Redesigning a nanobody against a bacterial WxL domain protein

The surface that this nanobody covered on its target, a bacterial WxL domain-containing protein, was a patchwork of loops and short stretches of strand. An exposed tryptophan and isoleucine lay beside an aspartate-bearing turn, with glycine-rich loops at the edges. All structures and binding effects described here were predicted by computer, not measured.

Target sequence: MGNAYTLAVGPTVQPGAAGGGGLTQAIYYAKNILGAAANANTVTVRFSVAATYPDVRILEYSGLDRTNPLDVTAAAAGNSSTSDSGAVTTTNGNDLLVGGNMVWTITAGPGVGFTSRMITSPDGDIAEDQVVTSTGSYRATAPLSGAGPWVMQLVTFRAAGP

Starting nanobody: QVQLVESGGGLVQPGGSLRLSCAASRSLLSVSYMGWYRQAPGKERESVASHKSGRPPYYADSVKGRFTISRDNAKNTVYLQMNSLKPEDTAVYYCTTYESAEEPESWGQGTQVTVSS

The two are predicted to dock like this:
Amino acid sequence: MGNAYTLAVGPTVQPGAAGGGGLTQAIYYAKNILGAAANANTVTVRFSVAATYPDVRILEYSGLDRTNPLDVTAAAAGNSSTSDSGAVTTTNGNDLLVGGNMVWTITAGPGVGFTSRMITSPDGDIAEDQVVTSTGSYRATAPLSGAGPWVMQLVTFRAAGP
Amino acid sequence: QVQLVESGGGLVQPGGSLRLSCAASRSLLSVSYMGWYRQAPGKERESVASHKSGRPPYYADSVKGRFTISRDNAKNTVYLQMNSLKPEDTAVYYCTTYESAEEPESWGQGTQVTVSS
């Protein structure tokens, strides 16, 4: 299906320790995707250099602004027991918040206010979302099994008008 | 849900070694994540070493080069070899496994490691 993808946030880097072990993540989106039969819509990611441990998570949503869906983004990296994108202030009253982390540990569940859409295996990385109905300051969080390196990103999307 | 029992902790002098064992109640062949965590008094639980299927082992910076995670699938056991132990390694050590969001992490009861002269 030839959908065009746009970078929303990232790459966000947790550099790890001297000698390697870093994490990198980016979020892309495509708007107005074409309908497809089951398993007919393929998303392919190509790297400019060989990736040792590539990972892709795919989510589909409806009901978003067809022209300018992206509102605001936040991203952070850290080494602690909660992944946390940091706060960002939305510019639209009705937004879909989408959070995703990449962790050395495993994610124990969604952050406050978020619904878990997947936690990957074996990586233990979450994709989570939340619909909000007021303009405000928001952050994506997700608790981890214990302290360890992480990246967390938040992308917000505007709801379609009435 | 798999049950996990840690053993092999104890009192050891600085520079010494211990090998921790984590015995599982059933086959580990389907388990894609195995980890060792530790918690010292007054501190949050932290990842020490882990292995995700298809990836190299992860080690916290504080233990890299001194600790080695491994497993024996025939014995359904995960190990943590701890060498060159330091007083800072004193903690209760826990092992854990993870398969999917629908099967929450399994945790053992913990084994105490004390590094003291």
């Amino acid at each position: 299906m030839g959908n065009a993808y746009t970078l929303a946030v990232g790459p966000t880097v947790q550099p790890g320790a001297a000698g390697g072990g870093g994490l990198t993540q980016a979020i892309y989106y495509a708007k107005n995707i074409l309908g497809a039969a089951a398993n007919a819509n393929t998303v392919t990611v190509r790297f400019s250099v060989a990736a040792t441990y590539p990972d892709v998570r795919i989510l589909e949503y409806s009901g978003l602004d067809r022209t300018n869906p992206l509102d605001v983004t936040a991203a952070a990296a850290g080494n602690s027991s909660t992944s946390d994108s940091g706060a960002v202030t939305t510019t639209n009253g009705n937004d879909l918040l989408v959070g995703g982390n990449m962790v050395w540990t495993i994610t124990a569940g969604p952050g406050v206010g978020f619904t878990s859409r997947m936690i990957t295996s074996p990586d233990g990385d979450i994709a989570e979302d939340q619909v909000v109905t007021s303009t405000g300051s928001y952050r994506a969080t997700a608790p981890l099994s214990g302290a360890g390196p992480w990246v967390m990103q938040l992308v917000t999307f505007r709801a379609a008008g009435p | 849900q798999v049950q996990l029992v840690e053993s092999g902790g104890g009192l050891v002098q600085p520079g010494g070694s211990l090998r921790l064992s984590c015995a599982a109640s059933r086959s580990l062949l389907s388990v894609s994540y195995m980890g060792w965590y530790r918690q010292a008094p007054g501190k949050e639980r932290e990842s020490v070493a882990s292995h995700k299927s298809g990836r190299p082992p992860y080690y916290a910076d504080s233990v890299k080069g001194r600790f080695t995670i491994s497993r024996d699938n025939a014995k359904n056991t995960v190990y943590l070899q701890m060498n060159s132990l330091k007083p800072e390694d004193t903690a209760v050590y826990y092992c854990t496994t993870y398969e999917s969001a629908e099967e929450p992490e399994s945790w053992g009861q913990g084994t105490q490691v004390t590094v003291s002269s």

Numbering runs sequentially along each chain, without an antibody scheme. Edited residues belong to the binder, and the residues they touch belong to the target. Each mutant was built on the best design so far and compared with it.

1. The first mutant had phenylalanine in place of Tyr33 in CDR1, and threonine and tyrosine in place of Arg55 and Pro56 in CDR2. Tyr33 had rested on Ile106, the other two on Tyr53, and Arg55 had formed a salt bridge with Asp123. Predicted affinity decreased sharply. No reliable pose emerged, leaving the cause open.

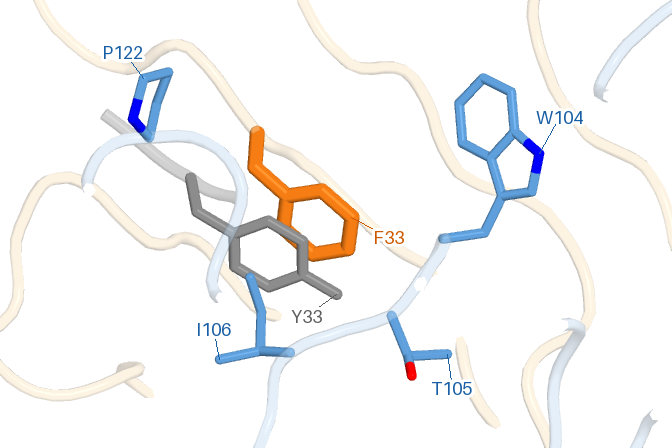
Phenylalanine in place of Tyr33 near target Trp104, Ile106 and Pro122, with the old side chain gray, the new one orange and the target blue. Throughout, dashed lines are the polar contacts of just the one model drawn; only those that persist from model to model count as bonds in the text.

2. Next came proline in place of Tyr33 and aspartate in place of Tyr98 in CDR3. Both tyrosines had leaned on Ile106, and Tyr98 had hydrogen-bonded to the Thr120 backbone. Predicted affinity fell steeply, with no dependable pose. Stripping both rings from a hydrophobic residue may have been responsible.

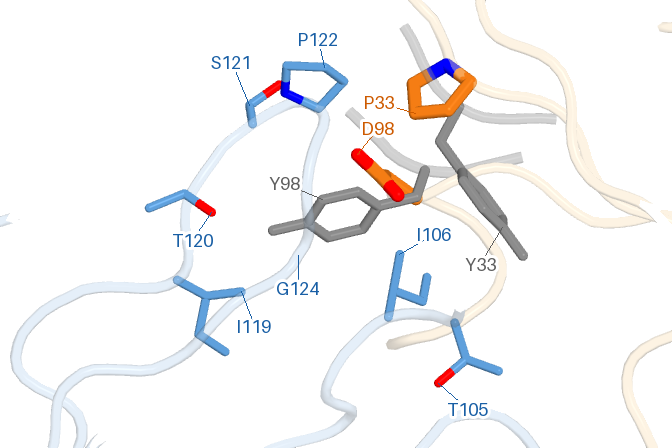
Aspartate and proline in place of Tyr98 and Tyr33, laid onto the earlier pose near target Ile106 and Thr120.

3. This mutant had threonine in place of Ser53, which touched Pro122; threonine in place of Glu102, which had no lasting contact; and glutamine in place of Glu105, which touched Ile106. Predicted affinity increased, and all three edits were kept. Gln105 stayed on Ile106, while Thr53 only grazed Pro122. Shedding negative charge near an acidic surface may have helped.

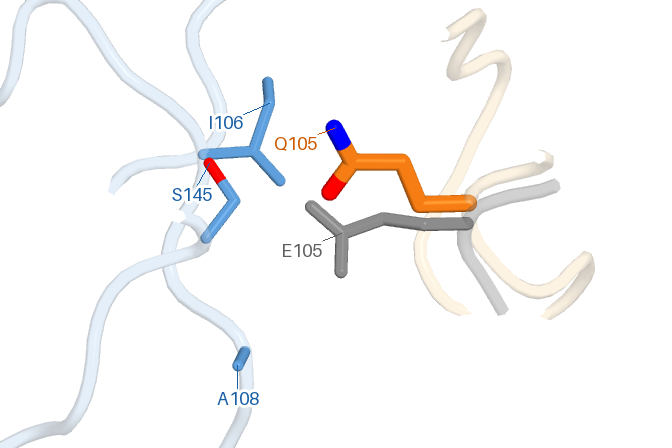
Glutamine in place of Glu105 beside target Ile106 and Ser145.

4. The edits were valine in place of Met34, glycine in place of Pro56 and alanine in place of Tyr98. Met34 had no regular contact, Pro56 met Tyr53, and Tyr98 spanned Ile106, Thr120 and Ser121. A large decrease in predicted affinity followed. The pose was uncertain, but losing the large Tyr98 ring was a plausible cause.

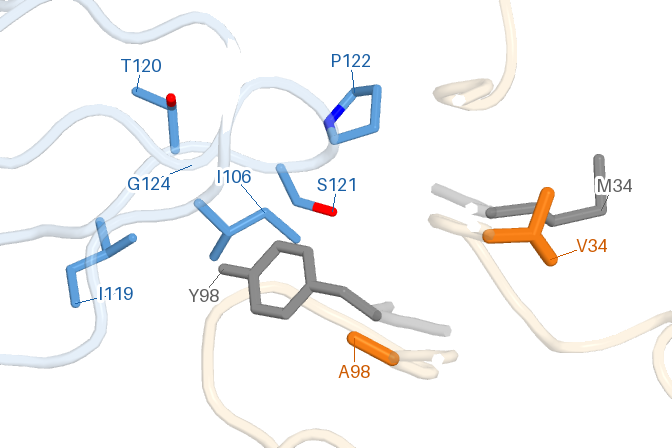
Alanine and valine in place of Tyr98 and Met34, with target Ile106, Thr120 and Ser121.

5. Glycine went in place of both Ser32 and Pro56, and tyrosine in place of Ser100. Ser32 had hydrogen-bonded to Ser121 and touched Pro122, Pro56 had met Tyr53, and Ser100 had brushed Ser121. Predicted affinity increased, making this the best design so far. The new residues made only faint contact, but the binder's Arg55 gained Trp104, the Val103 backbone and a salt bridge with Asp125. A more flexible CDR2 may have let it settle there.

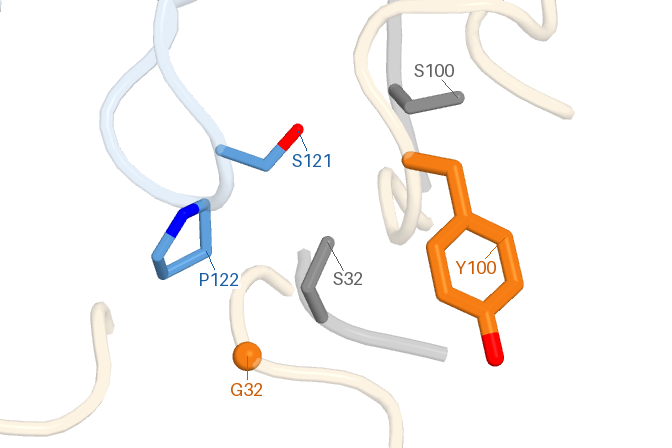
Glycine and tyrosine in place of Ser32 and Ser100, near target Ser121 and Pro122.

6. Here alanine stood in place of Gly32, tryptophan in place of Tyr58 and phenylalanine in place of Tyr59. Gly32 had skimmed Pro122, Tyr58 had lain against Gly20, Gly21, Trp104 and Pro149, and Tyr59 had bonded backbone to backbone with Gly19. Predicted affinity dropped sharply. Tryptophan may have been too bulky, though no trustworthy pose was available to show it.

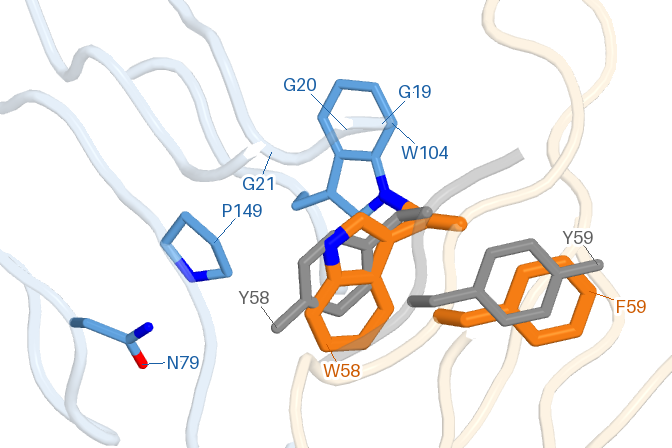
Tryptophan and phenylalanine in place of Tyr58 and Tyr59, near target Gly19, Trp104 and Pro149.

7. This mutant carried tryptophan in place of Arg55, phenylalanine in place of Tyr58 and proline in place of Ala101. Arg55 had paired with Asp123 and Asp125, Tyr58 had reached from the glycine loop to Pro149, and Ala101 had grazed Ile119 and Ser121. Predicted affinity decreased. Trp55 lay against Tyr53, Met102 and Trp104 and hydrogen-bonded to Asp123, while Phe58 lost the glycines and Pro101 met Ser121. The added packing probably could not repay the lost salt bridges.

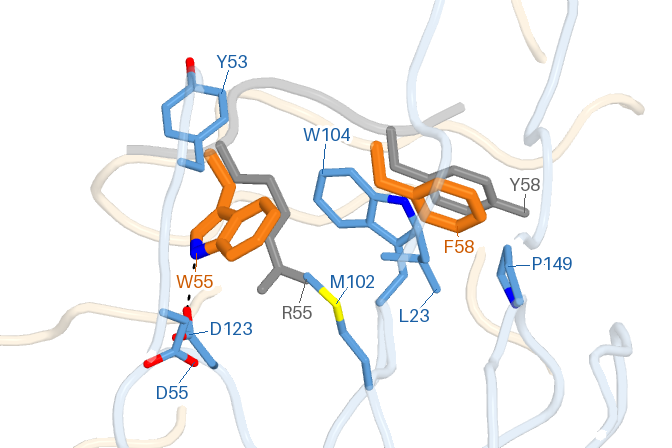
Tryptophan and phenylalanine in place of Arg55 and Tyr58, with target Tyr53, Trp104 and Asp123.

8. Serine in place of Gly56 came with leucine in place of Tyr100 and valine in place of Ala101. Gly56 had lightly touched Trp104, and the others Ser121. The decrease in predicted affinity was large. Val101 met Ser121 and the Ser56 backbone bonded to Tyr53, but the binder's Arg55 lost Val103 and Asp125, suggesting an unhelpful shift in CDR2.

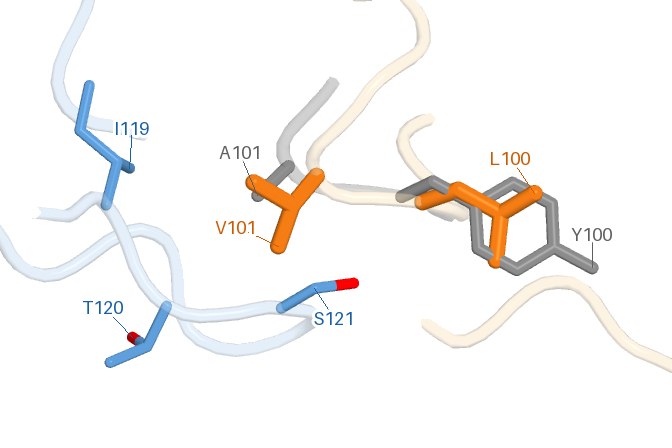
Valine and leucine in place of Ala101 and Tyr100, beside target Ile119 and Ser121.

9. Lysine went in place of Arg55, the partner of Val103, Asp123 and Asp125, and isoleucine in place of Gly56, near Trp104. Predicted affinity decreased. Ile56 engaged Tyr53, and Lys55 kept the Asp123 salt bridge but missed Val103 and Asp125. Charge alone may not replace arginine's broad hydrogen-bonding group, although contacts with the target's glycine loop also vanished.

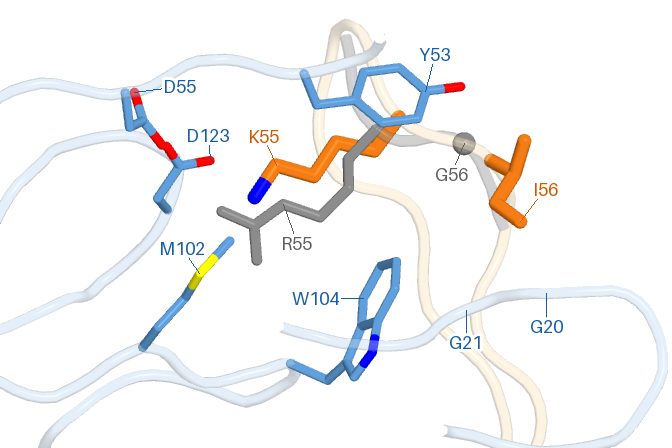
Lysine and isoleucine in place of Arg55 and Gly56, with target Tyr53, Trp104 and Asp123.

10. Glutamate was put in place of both Tyr33 and Tyr98, which covered Ile106, and serine in place of Arg55, which bridged the aspartates. Predicted affinity plunged, and no credible pose was found. Charges facing a hydrophobic patch and the missing arginine could both have contributed.

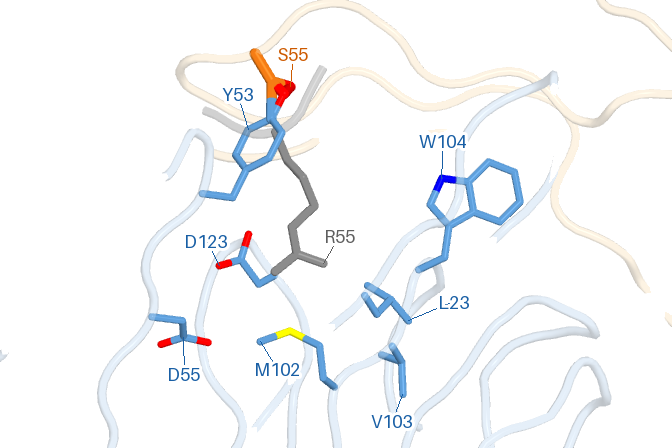
Serine in place of Arg55 near target Val103, Trp104 and Asp123.

11. The edits were histidine in place of Tyr58, tryptophan in place of Tyr98 and serine in place of Gln105. Tyr58's partners had included Trp104 and Pro149, and the others had shared Ile106. Predicted affinity decreased greatly. Trp98 touched more of the target but lost the Thr120 hydrogen bond, His58 kept only Trp104, and Ser105 scarcely reached Ile106. Wider contact apparently did not offset these losses and a loosened binder Arg55.

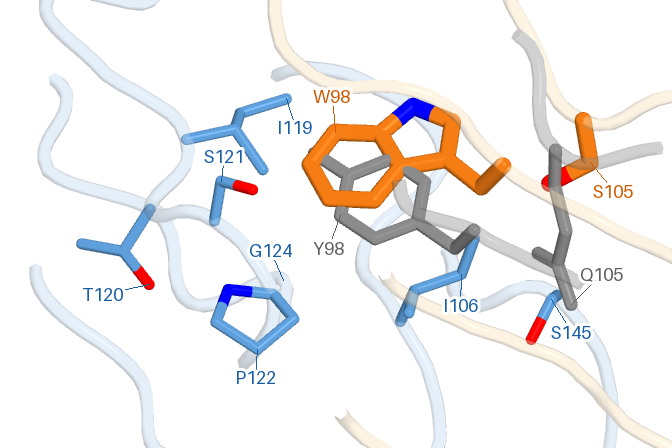
Tryptophan and serine in place of Tyr98 and Gln105, with target Ile106, Thr120 and Pro122.

12. Valine stood in place of Gly56 and methionine in place of Tyr58, both neighbours of Trp104, with glutamate in place of Tyr98, which spanned Ile106 and the Thr120 to Pro122 stretch. Predicted affinity fell a long way. Val56 engaged Tyr53, Met58 lost Pro149, and Glu98 hardly touched Ile106. The binder's Lys52 and Arg55 also left Trp104, so poorer cover of the hydrophobic residues was a likely cause.

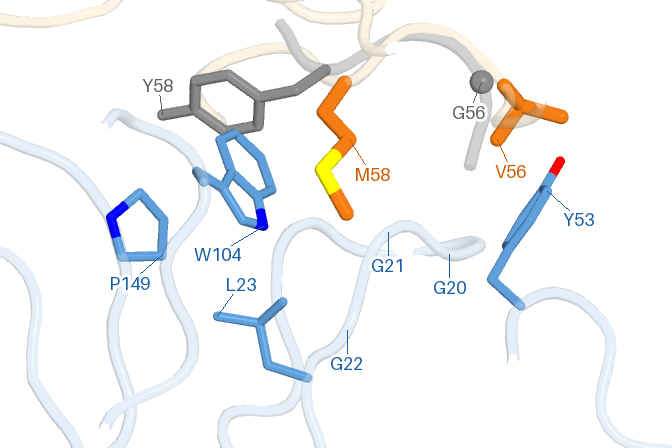
Methionine and valine in place of Tyr58 and Gly56, near target Tyr53, Trp104 and Pro149.

13. This mutant had aspartate in place of Gly54, which skimmed Tyr53, and threonine in place of Pro57, which skimmed Gly19 and Trp104. Predicted affinity increased, and both edits were carried forward. Asp54 rested on Pro122, though close to the like charges of target Asp55 and Asp123. The binder's Tyr33 gained Pro122, and its Arg55 gained Met102 and a salt bridge with target Asp55, which may have outweighed the repulsion.

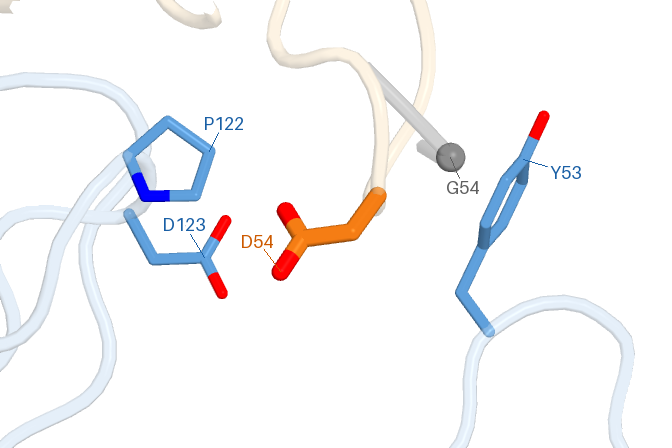
Aspartate in place of Gly54 beside target Tyr53, Pro122 and Asp123.

14. Arginine went in place of Gly32, near Pro122, and aspartate in place of Arg55, which paired with target Asp55, Asp123 and Asp125. Predicted affinity decreased steeply. Arg32 lay on Pro122, while the binder's new Asp55 sat close to Asp123, probably turning attraction into repulsion.

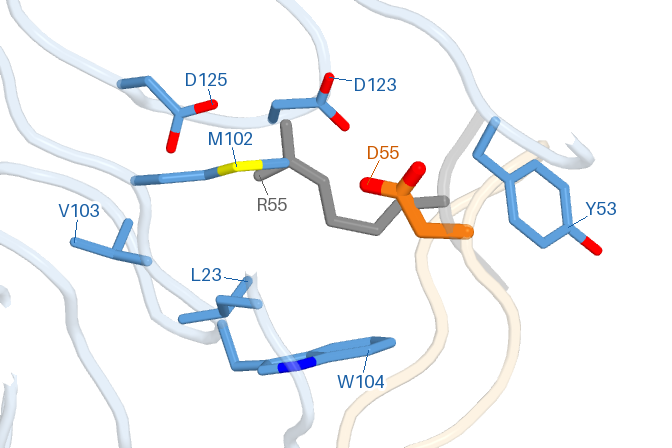
Aspartate in place of Arg55, with target Trp104, Asp123 and Asp125.

15. Valine in place of Arg55, the aspartates' partner, came with serine in place of Glu99, whose backbone bonded to Ser121, and glycine in place of Ala101, which grazed Ile119 and Ser121. Predicted affinity went down. The Ser121 bond passed to Gly101, and Val55 touched Tyr53 and Trp104. The missing salt bridges were again the likeliest cost.

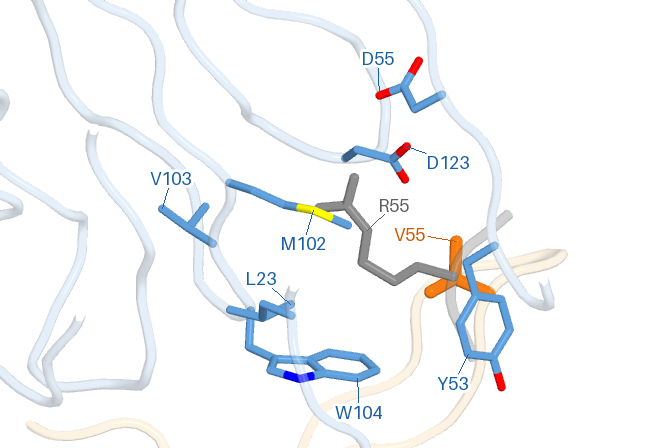
Valine in place of Arg55 near target Tyr53, Trp104 and Asp123.

16. The edits were glutamate in place of Asp54, on Pro122; phenylalanine in place of Tyr58, on Trp104 and Pro149; and glutamine in place of Glu99, bonded to Ser121. Predicted affinity was essentially unchanged, and the edits were not kept. Each conservative replacement preserved those contacts, suggesting that the Tyr58 hydroxyl mattered little here.

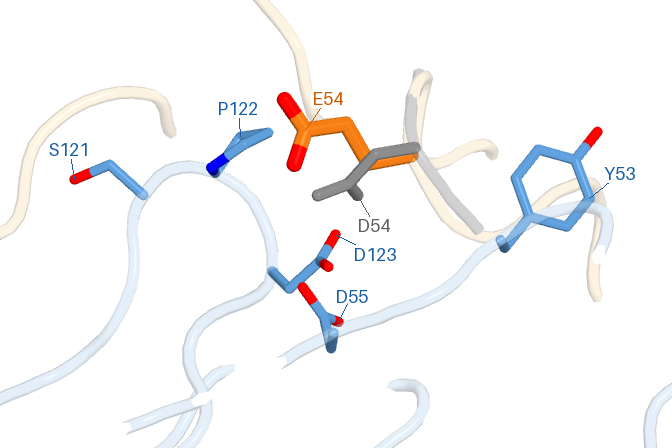
Glutamate in place of Asp54 beside target Asp55, Pro122 and Asp123.

The best design overall was mutant 13, which included the edits of mutants 3 and 5. Its predicted affinity was far above the starting design's, and its interface was modelled with moderate confidence.

Final nanobody: QVQLVESGGGLVQPGGSLRLSCAASRSLLSVGYMGWYRQAPGKERESVASHKTDRGTYYADSVKGRFTISRDNAKNTVYLQMNSLKPEDTAVYYCTTYEYATEPQSWGQGTQVTVSS

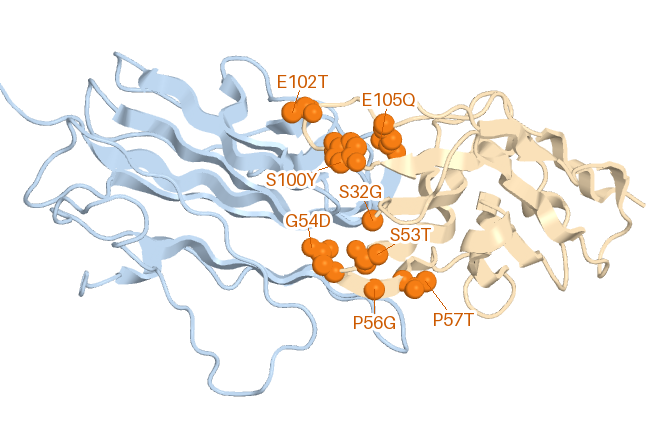
The final complex, with the target pale blue, the binder pale orange and side chains that differ from the start as orange spheres.

Edits always came in groups, so lessons about single positions are inferences. The predictions favor arginine at binder position 55, reaching target Asp55, Asp123, Asp125 and the Val103 backbone, with a flexible glycine at 56. They favor tyrosines at 33 and 98 over target Ile106 and Pro122, and tyrosine or phenylalanine at 58 against target Trp104 and Pro149. Binder Lys52 bonded to the target backbone from Val103 to Thr105, and framework residues Tyr37, Glu44, Arg45, Ser47 and Trp107 held the stretch from target Ser145 to Ala147, but none was varied.

The predictions argue against replacing binder Arg55, even with lysine, against swapping Gly56 for serine or a branched residue, and against acids facing target Ile106. Extra bulk is no sure gain either, since tryptophan at binder position 55, 58 or 98 appeared only in mutants with lower predicted affinity.